# A minibinder against a Fur family transcriptional regulator

The binder covers a largely helical surface of a Fur family transcriptional regulator from Enterobacterales. Tyrosines and small nonpolar residues line this patch, with arginines and lysines among them and loops and strands at its edges.

Target sequence: MSNSPYSLSTRDTALSSADCSGLRDLIESNKIRITPLRERVFNFVSNAKEKGISAYQILELMKKYNPNTKPATVYRSLYYLQQAGIIEKLECCSKFIKKNNLSSDVVTLFLICTNCGTIIQHTDHHIHTYIVNKAKDYDCALQNKGIEVKVICPECRGRV

Starting binder, 64 residues: QKEEKLKIAEADFFRFLKENPAFIYIDDDDDGDLTASSFPPSISRAAQAIYFLFQRLLSRLRSQ

Predicted structure:
């Protein structure tokens, strides 16, 4: 039984054991095949925290390990991780962010600051249920796993 | 302008991958050195050509 002393939070990253625990469980159950390349890409996304990271930035970081890294390779890894539900692409800014909640049955609300780009993630069962039911009222099925909402974050509101 | 072209190219490539999932599961040698011999038979020559066109497009958009 794993106890609290074993945090995955490291010296130059903000990773915690909670941030990585869902990923480890998925690998151990053979639901996800994480290659060394996919793991490195995931770590870049995770280390970007609430700011997120673009595919361009990941490619530049990858080139430090393999100068011949091709863009399509980075995008294939990102697509795999996104389909696995581990990361999400934010369409408003073309950035990737690690999902705080790996549950696939509840929509994630992404509050994106239009001033500084900080991203707040919130999982809300009530909003999810309401939207799903509303879609059903029109004979529609909700396809989104995430909803992007533009906001002004508390720090930027304090500056105004 | 080139940010918008890159955003479109990225979205188009993700759609291509969604429609051609065999490209995602070419594992073990995910270093970007894909050749015709690296692709499983289920991937058509047309799909391979489109994949490499995206690779070149994405490379050009980043170099500018």
């Amino acid at each position: 039984m794993s106890n609290s002393p074993y945090s995955l939070s490291t010296r130059d990253t903000a990773l915690s054991s909670a941030d990585c625990s869902g990923l480890r469980d998925l690998i151990e159950s053979n639901k996800i095949r994480i290659t060394p390349l996919r793991e490195r890409v995931f770590n870049f996304v995770s280390n970007a925290k609430e700011k997120g990271i673009s595919a361009y930035q990941i490619l530049e970081l990858m080139k430090k390990y393999n100068p011949n890294t091709k863009p399509a390779t980075v995008y294939r890894s990102l697509y795999y991780l996104q389909q696995a539900g581990i990361i999400e692409k934010l369409e408003c800014c073309s950035k990737f962010i690690k999902k705080n909640n790996l549950s696939s049955d509840v929509v994630t609300l992404f509050l994106i600051c239009t001033n500084c780009g900080t991203i707040i993630q919130h999982t809300d069962h009530h909003i999810h249920t309401y939207i799903v039911n509303k879609a059903k009222d029109y004979d529609c099925a909700l396809q989104n796993k995430g909803i992007e909402v533009k906001v002004i974050c508390p720090e930027c509101r304090g500056r105004v | 302008q080139k940010e918008e072209k890159l955003k479109i190219a990225e979205a188009d490539f993700f759609r291509f991958l969604k429609e051609n999932p065999a490209f995602i599961y070419i594992d073990d040698d995910d270093d970007g050195d894909l050749t015709a011999s690296s692709f499983p038979p289920s991937i058509s020559r047309a799909a391979q050509a489109i994949y490499f066109l995206f690779q070149r497009l994405l490379s050009r958009l980043r170099s500018q």

All structures here are computed, and every change in binding is a model's rating of the predicted interface, not a measurement. Each round mutates the baseline, the best binder so far.

## Helix 1 and the acidic stretch

Round 1 introduces K18F/G32T, and the variant is predicted to bind far worse. In the baseline, binder K18 lies against target Y79, and the backbone of loop residue G32 hydrogen-bonds to target T73. The variant cannot be placed with confidence, so its contacts are unknown. Threonine may restrict a loop that needs glycine's flexibility, but either mutation could be responsible.

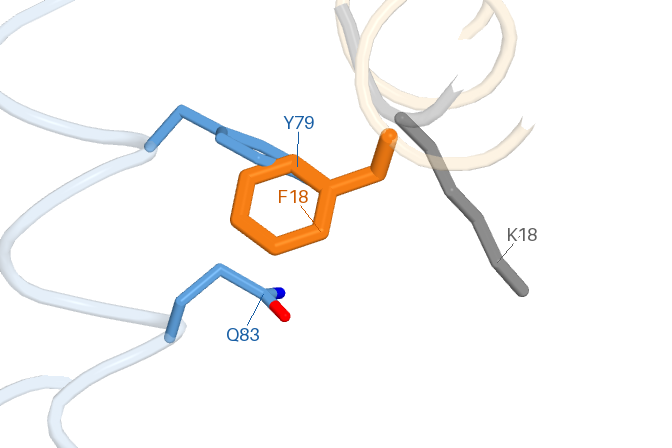
K18F near target Y79 and Q83, with the variant laid onto the earlier pose, the old side chain gray, the new one orange and target residues blue. In every panel, a dashed line is a polar contact in that particular model; the discussion ignores those that don't recur across predictions.

In round 2, D29E leaves the score essentially level and is not kept. The longer acid in helix 2 reaches target P36, where aspartate had no stable partner. Binder D28 also gains a salt bridge to target R76, while binder K18 leaves target Y79. New contacts need not add up to a net gain.

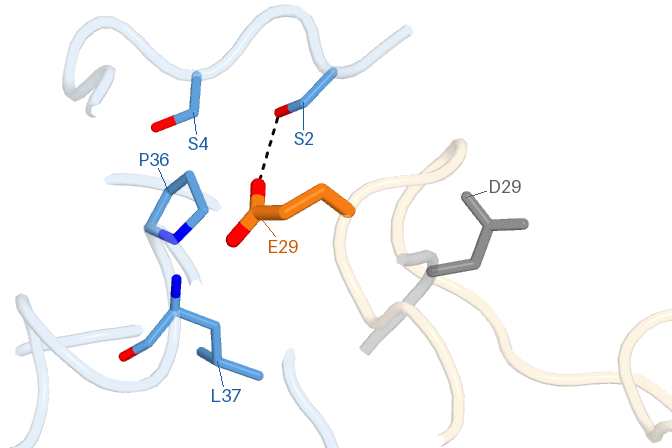
D29E with target S2, S4, P36 and L37.

Round 3 combines F14L/L34I, which is expected to hurt greatly. Binder F14, in helix 1, spans target Y75, Y79, K89 and F96, whereas leucine reaches only Y79. Loop position 34 touches target R76 with either side chain. Losing the broad aromatic ring is the likelier cause, although this pair alone cannot establish that.

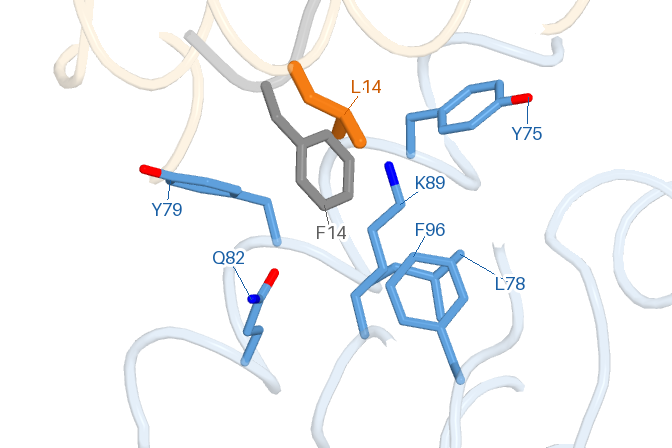
F14L with target Y75, L78, Y79, Q82, K89 and F96.

## The end of helix 3

With R62F, round 4 yields a variant that is superior by the score and becomes the baseline. Arginine met only target Y56, but phenylalanine nestles among target A55, Y56, L59, P71 and Y75. Binder S59 also comes against target P71. This mostly nonpolar patch probably suits a flat hydrophobic ring better than a flexible, charged chain.

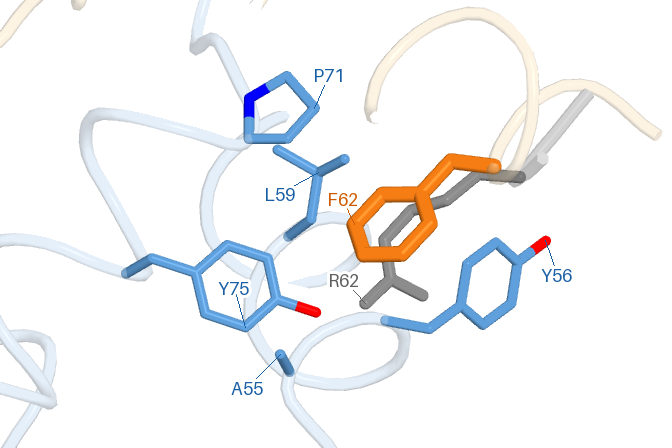
R62F with target A55, Y56, L59, P71 and Y75.

## The face of helix 1 and its neighbors

L17E, in round 5, is predicted to weaken binding sharply. Glutamate lies against target R76 and Y79, just as leucine did, and binder K18 loses its contact with that tyrosine. The nearby arginine might seem to invite an acid, but no salt bridge appears. The likely cost is shielding a charge from water without giving it a partner.

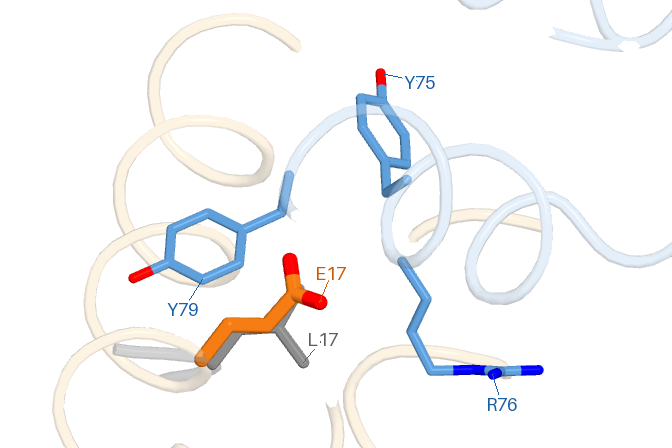
L17E with target Y75, R76 and Y79.

Round 6 tests L6V/I26A, with no appreciable change in predicted binding, and the baseline stands. Binder position 6 only grazes target Y75 before and after, while alanine at 26 gives up a marginal contact with target R76. Both side chains appear peripheral.

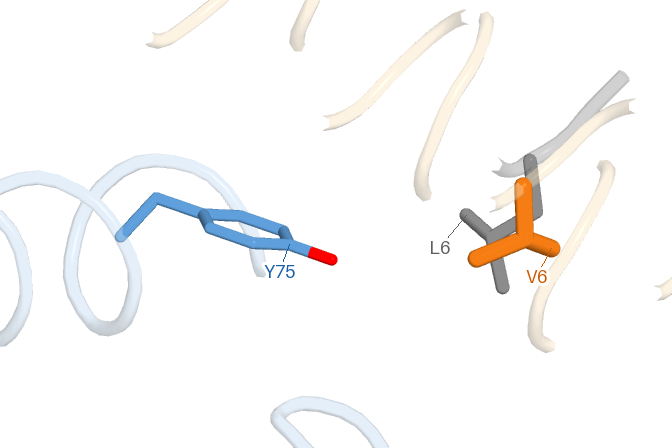
L6V beside target Y75.

The round 7 pair, L17Y/D27Y, is inferior by the score. Tyrosine at 17 keeps leucine's partners, adds target Y75 and hydrogen-bonds to the backbone of target A72. Tyrosine at 27, in helix 2, loses aspartate's salt bridge to target R38 and finds no replacement. The cost could come from that loss or from fitting a bulkier residue at 17.

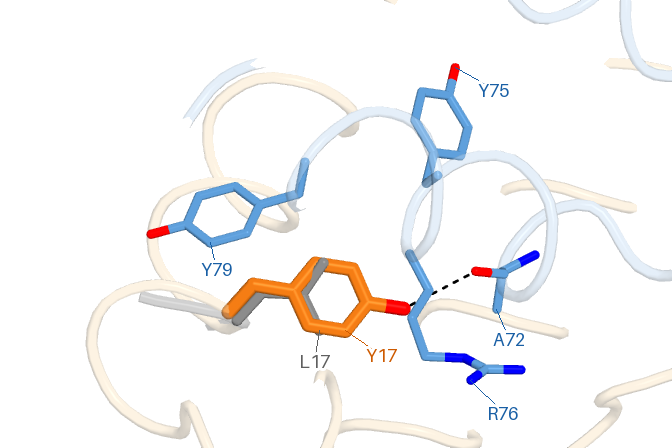
L17Y with target A72, Y75, R76 and Y79.

Round 8 brings E10F/L34E, and predicted binding is much worse. Binder E10 normally hydrogen-bonds to target Y75 and forms a salt bridge with target K89, neither of which phenylalanine's side chain can do. Binder L34, which rests against target R76, becomes charged at the same time. No reliable complex emerges, so the two effects cannot be separated.

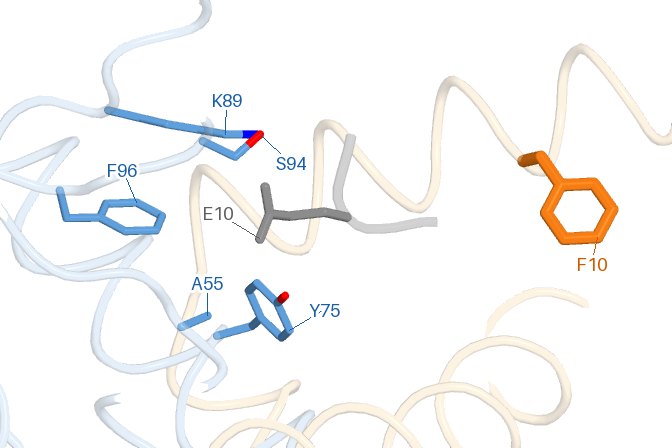
E10F, laid onto the earlier pose, with target A55, Y75, K89, S94 and F96.

In round 9, L17M/Y51F is expected to hurt. Methionine keeps leucine's contacts with target R76 and Y79. Phenylalanine, in helix 3, still lies against target A72 and R76 but lacks the hydroxyl that bonded to the arginine. Binder F14 and K18 also lose touch with target L78 and Y79, respectively. Either the missing hydrogen bond or methionine's different shape could account for the decline.

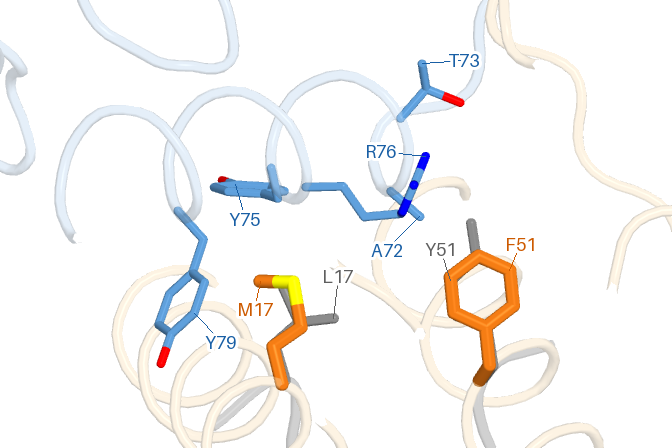
L17M/Y51F with target A72, T73, Y75, R76 and Y79.

## Helix 2

Round 10 makes the swap I24L, which is about neutral by the score and is set aside. The side chain trades target Y80 for R76 while staying against Y79. Its backbone hydrogen bond to target R38 survives.

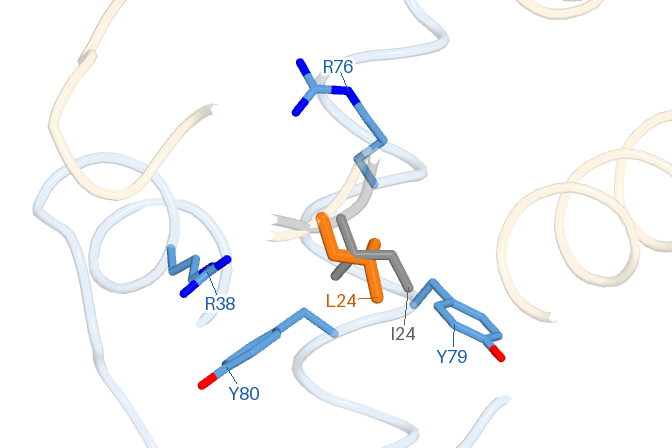
I24L with target R38, R76, Y79 and Y80.

For D27E in round 11, the model predicts much the same binding, so aspartate stays. Glutamate loses the salt bridge to target R38 and makes no other lasting contact. That bridge seems dispensable, which shifts suspicion in round 7 toward L17Y without settling the matter.

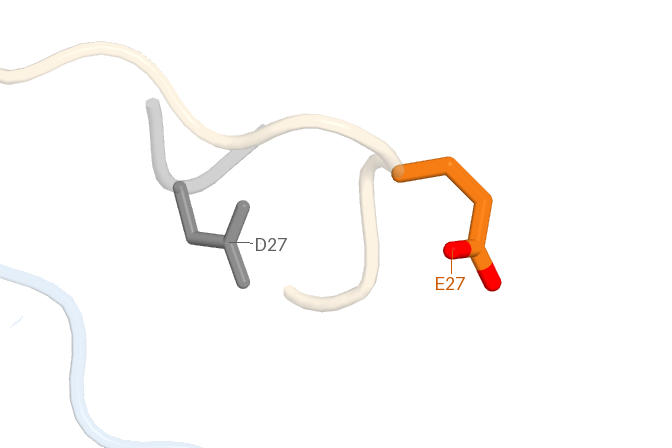
D27E, with the old binder laid onto the new pose and no target residue close enough to draw.

I24K/D30V, in round 12, is expected neither to help nor to hurt and is not adopted. Lysine keeps the backbone bond to target R38 and the contact with Y80, but leaves Y79. Valine at loop position 30 gives up faint contacts with target L37, R40 and N66. Position 24 may be tolerant because its hydrogen bond uses the main chain.

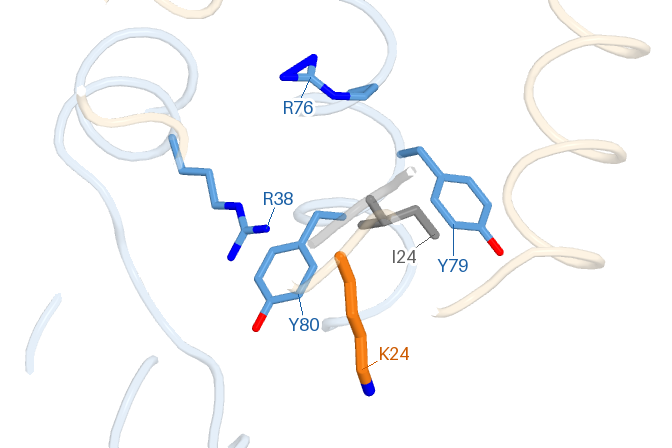
I24K with target R38, R76, Y79 and Y80.

## Helix 3 and the flanking contacts

Round 13 installs Y51P, which is far inferior by the score. Proline retains none of tyrosine's contacts with target A72 and R76. Distant hydrogen bonds vanish too, from binder K7 to the backbone of target E91 and from the backbone of binder I24 to target R38. Proline lacks the amide hydrogen that helices rely on, so distortion of helix 3 may compound the loss of the ring.

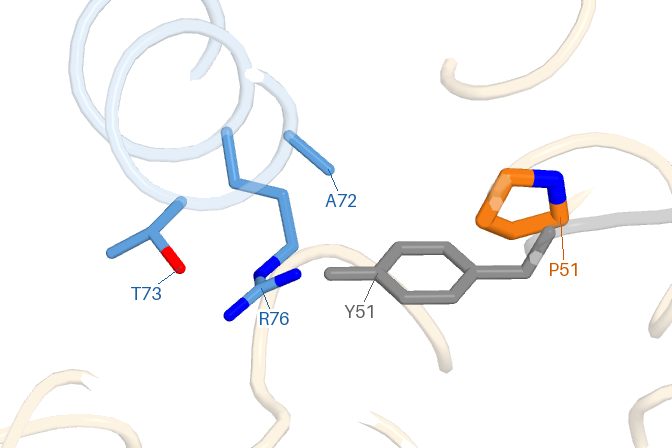
Y51P with target A72, T73 and R76.

The round 14 variant, L6R/F62N, is predicted to bind worse. Arginine at 6 reaches target Y56. Asparagine at 62 keeps target Y56 and L59 but abandons A55, P71 and Y75. A small polar group plausibly covers this patch poorly, though L6R may contribute.

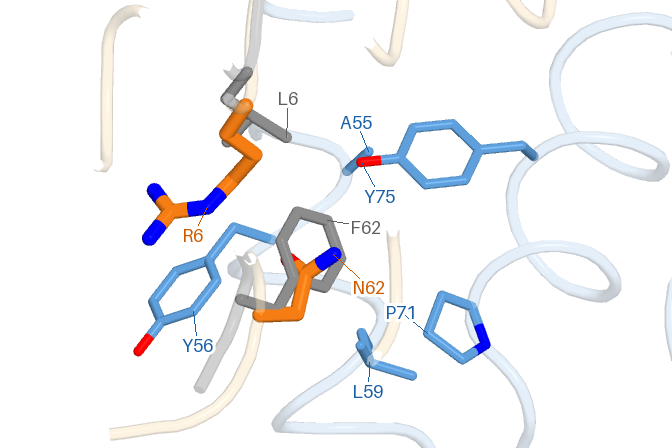
L6R/F62N with target A55, Y56, L59, P71 and Y75.

Round 15 tries L34I alone; predicted binding hardly moves, and leucine stays. Isoleucine only brushes target R76, while binder D28 gains a salt bridge to target R33. Although the baseline has changed since round 3, this result points to F14L as the main cause of that large drop.

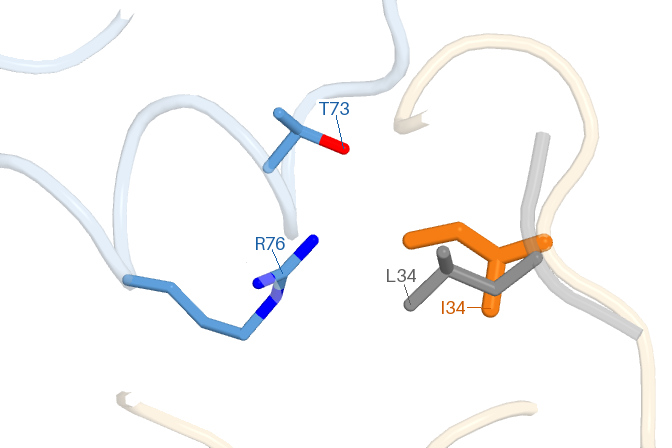
L34I with target T73 and R76.

In round 16, E10D is expected to hurt. Aspartate still hydrogen-bonds to target Y75 but no longer pairs with target K89. Around target R38, the backbone bond from binder I24 disappears and a salt bridge from binder D28 forms. Since the charge is unchanged, glutamate's extra methylene probably matters for reaching both Y75 and K89.

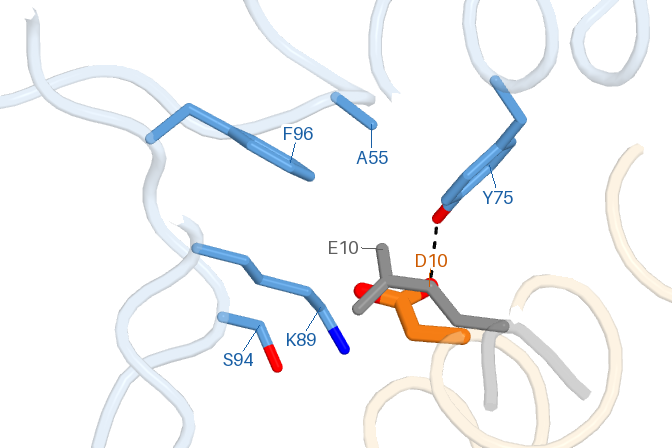
E10D with target A55, Y75, K89, S94 and F96.

## The rim at helix 2 and the loop

Round 17 pairs Y25E/D30N, and the result, predicted to bind better, becomes the baseline. Binder Y25 had only skimmed target R38, and binder D30 target L37, R40 and N66. Neither replacement holds a persistent contact. Elsewhere, binder I24 gains target R76 and binder S59 leaves target P71. The contacts do not clearly explain the gain, and neither mutation can be credited alone.

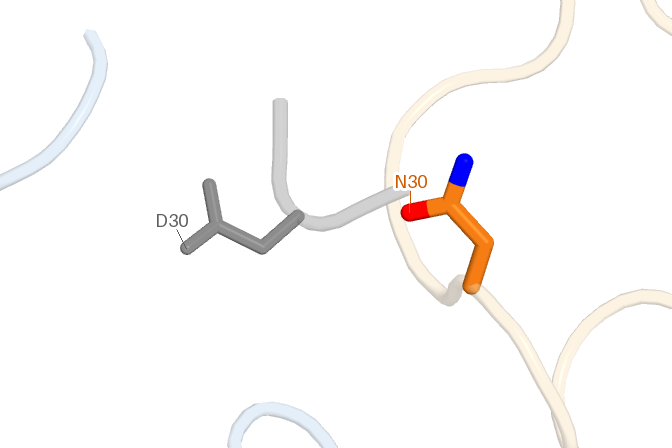
D30N, with the old binder laid onto the new pose and no target residue close enough to draw.

## Helix 3 against the target's proline

F62V, in round 18, proves inferior by the score. Valine touches only target Y56, leaving A55, L59, P71 and Y75, and the backbone of binder G32 loses a hydrogen bond to target R76. Valine is nonpolar, so hydrophobicity alone appears insufficient. Together with the arginine and asparagine variants, this suggests that the patch rewards a broad ring.

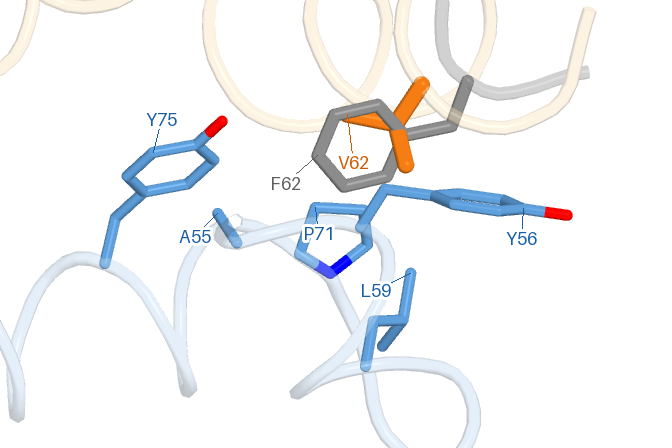
F62V with target A55, Y56, L59, P71 and Y75.

Round 19 examines L58I, which makes no evident difference to predicted binding and is not retained. Both isomers sit against target P71 and Y75, so the position of the branch seems unimportant here.

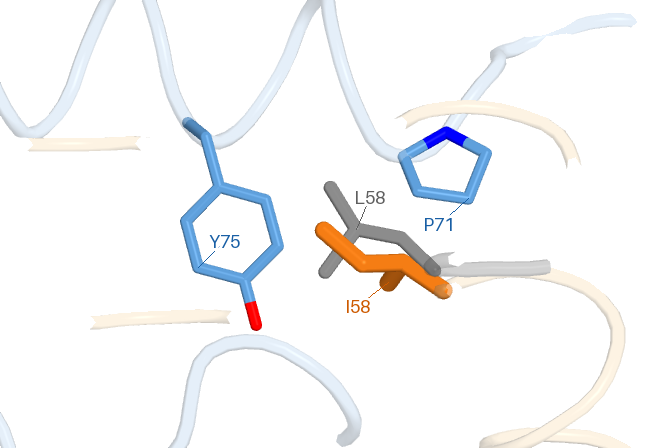
L58I with target P71 and Y75.

## The interface as a whole

The best design carries Y25E/D30N/R62F. It is predicted to bind far better than the starting binder, and its interface is modelled with confidence.

Final binder: QKEEKLKIAEADFFRFLKENPAFIEIDDDNDGDLTASSFPPSISRAAQAIYFLFQRLLSRLFSQ

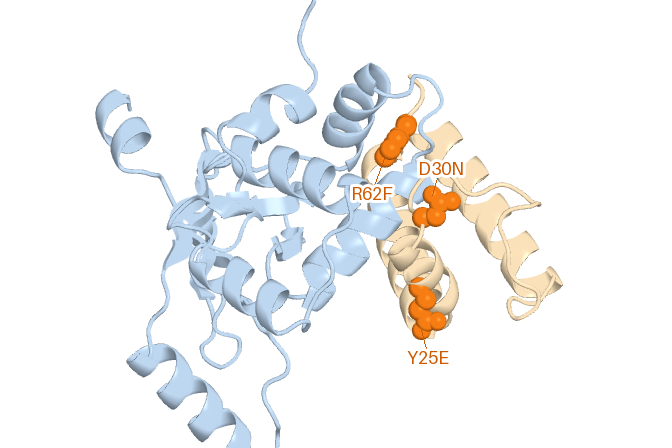
The final complex, with the target pale blue, the binder pale orange and side chains that differ from the start as orange spheres.

The predictions favor a binder that surrounds the target helix bearing A72, Y75, R76 and Y79. Phenylalanine at binder position 14 spreads across target Y75, L78, Y79, Q82 and F96, and another at 62 covers the patch between target Y56 and P71. Leucine is the preferred residue tested at 17. Glutamate at 10 has the reach for target Y75 and K89, while tyrosine at 51 offers target R76 both a ring and a hydroxyl.

Binder positions 34 and 58 accept leucine or isoleucine, and 24 tolerates even lysine. At the rim, E25 and N30 are favored as a pair, and the acids at 27 and 28 meet target arginines, though their pairings shift between models. The predictions argue against smaller side chains at 10, 14 and 62, an acid at 17 and proline at 51.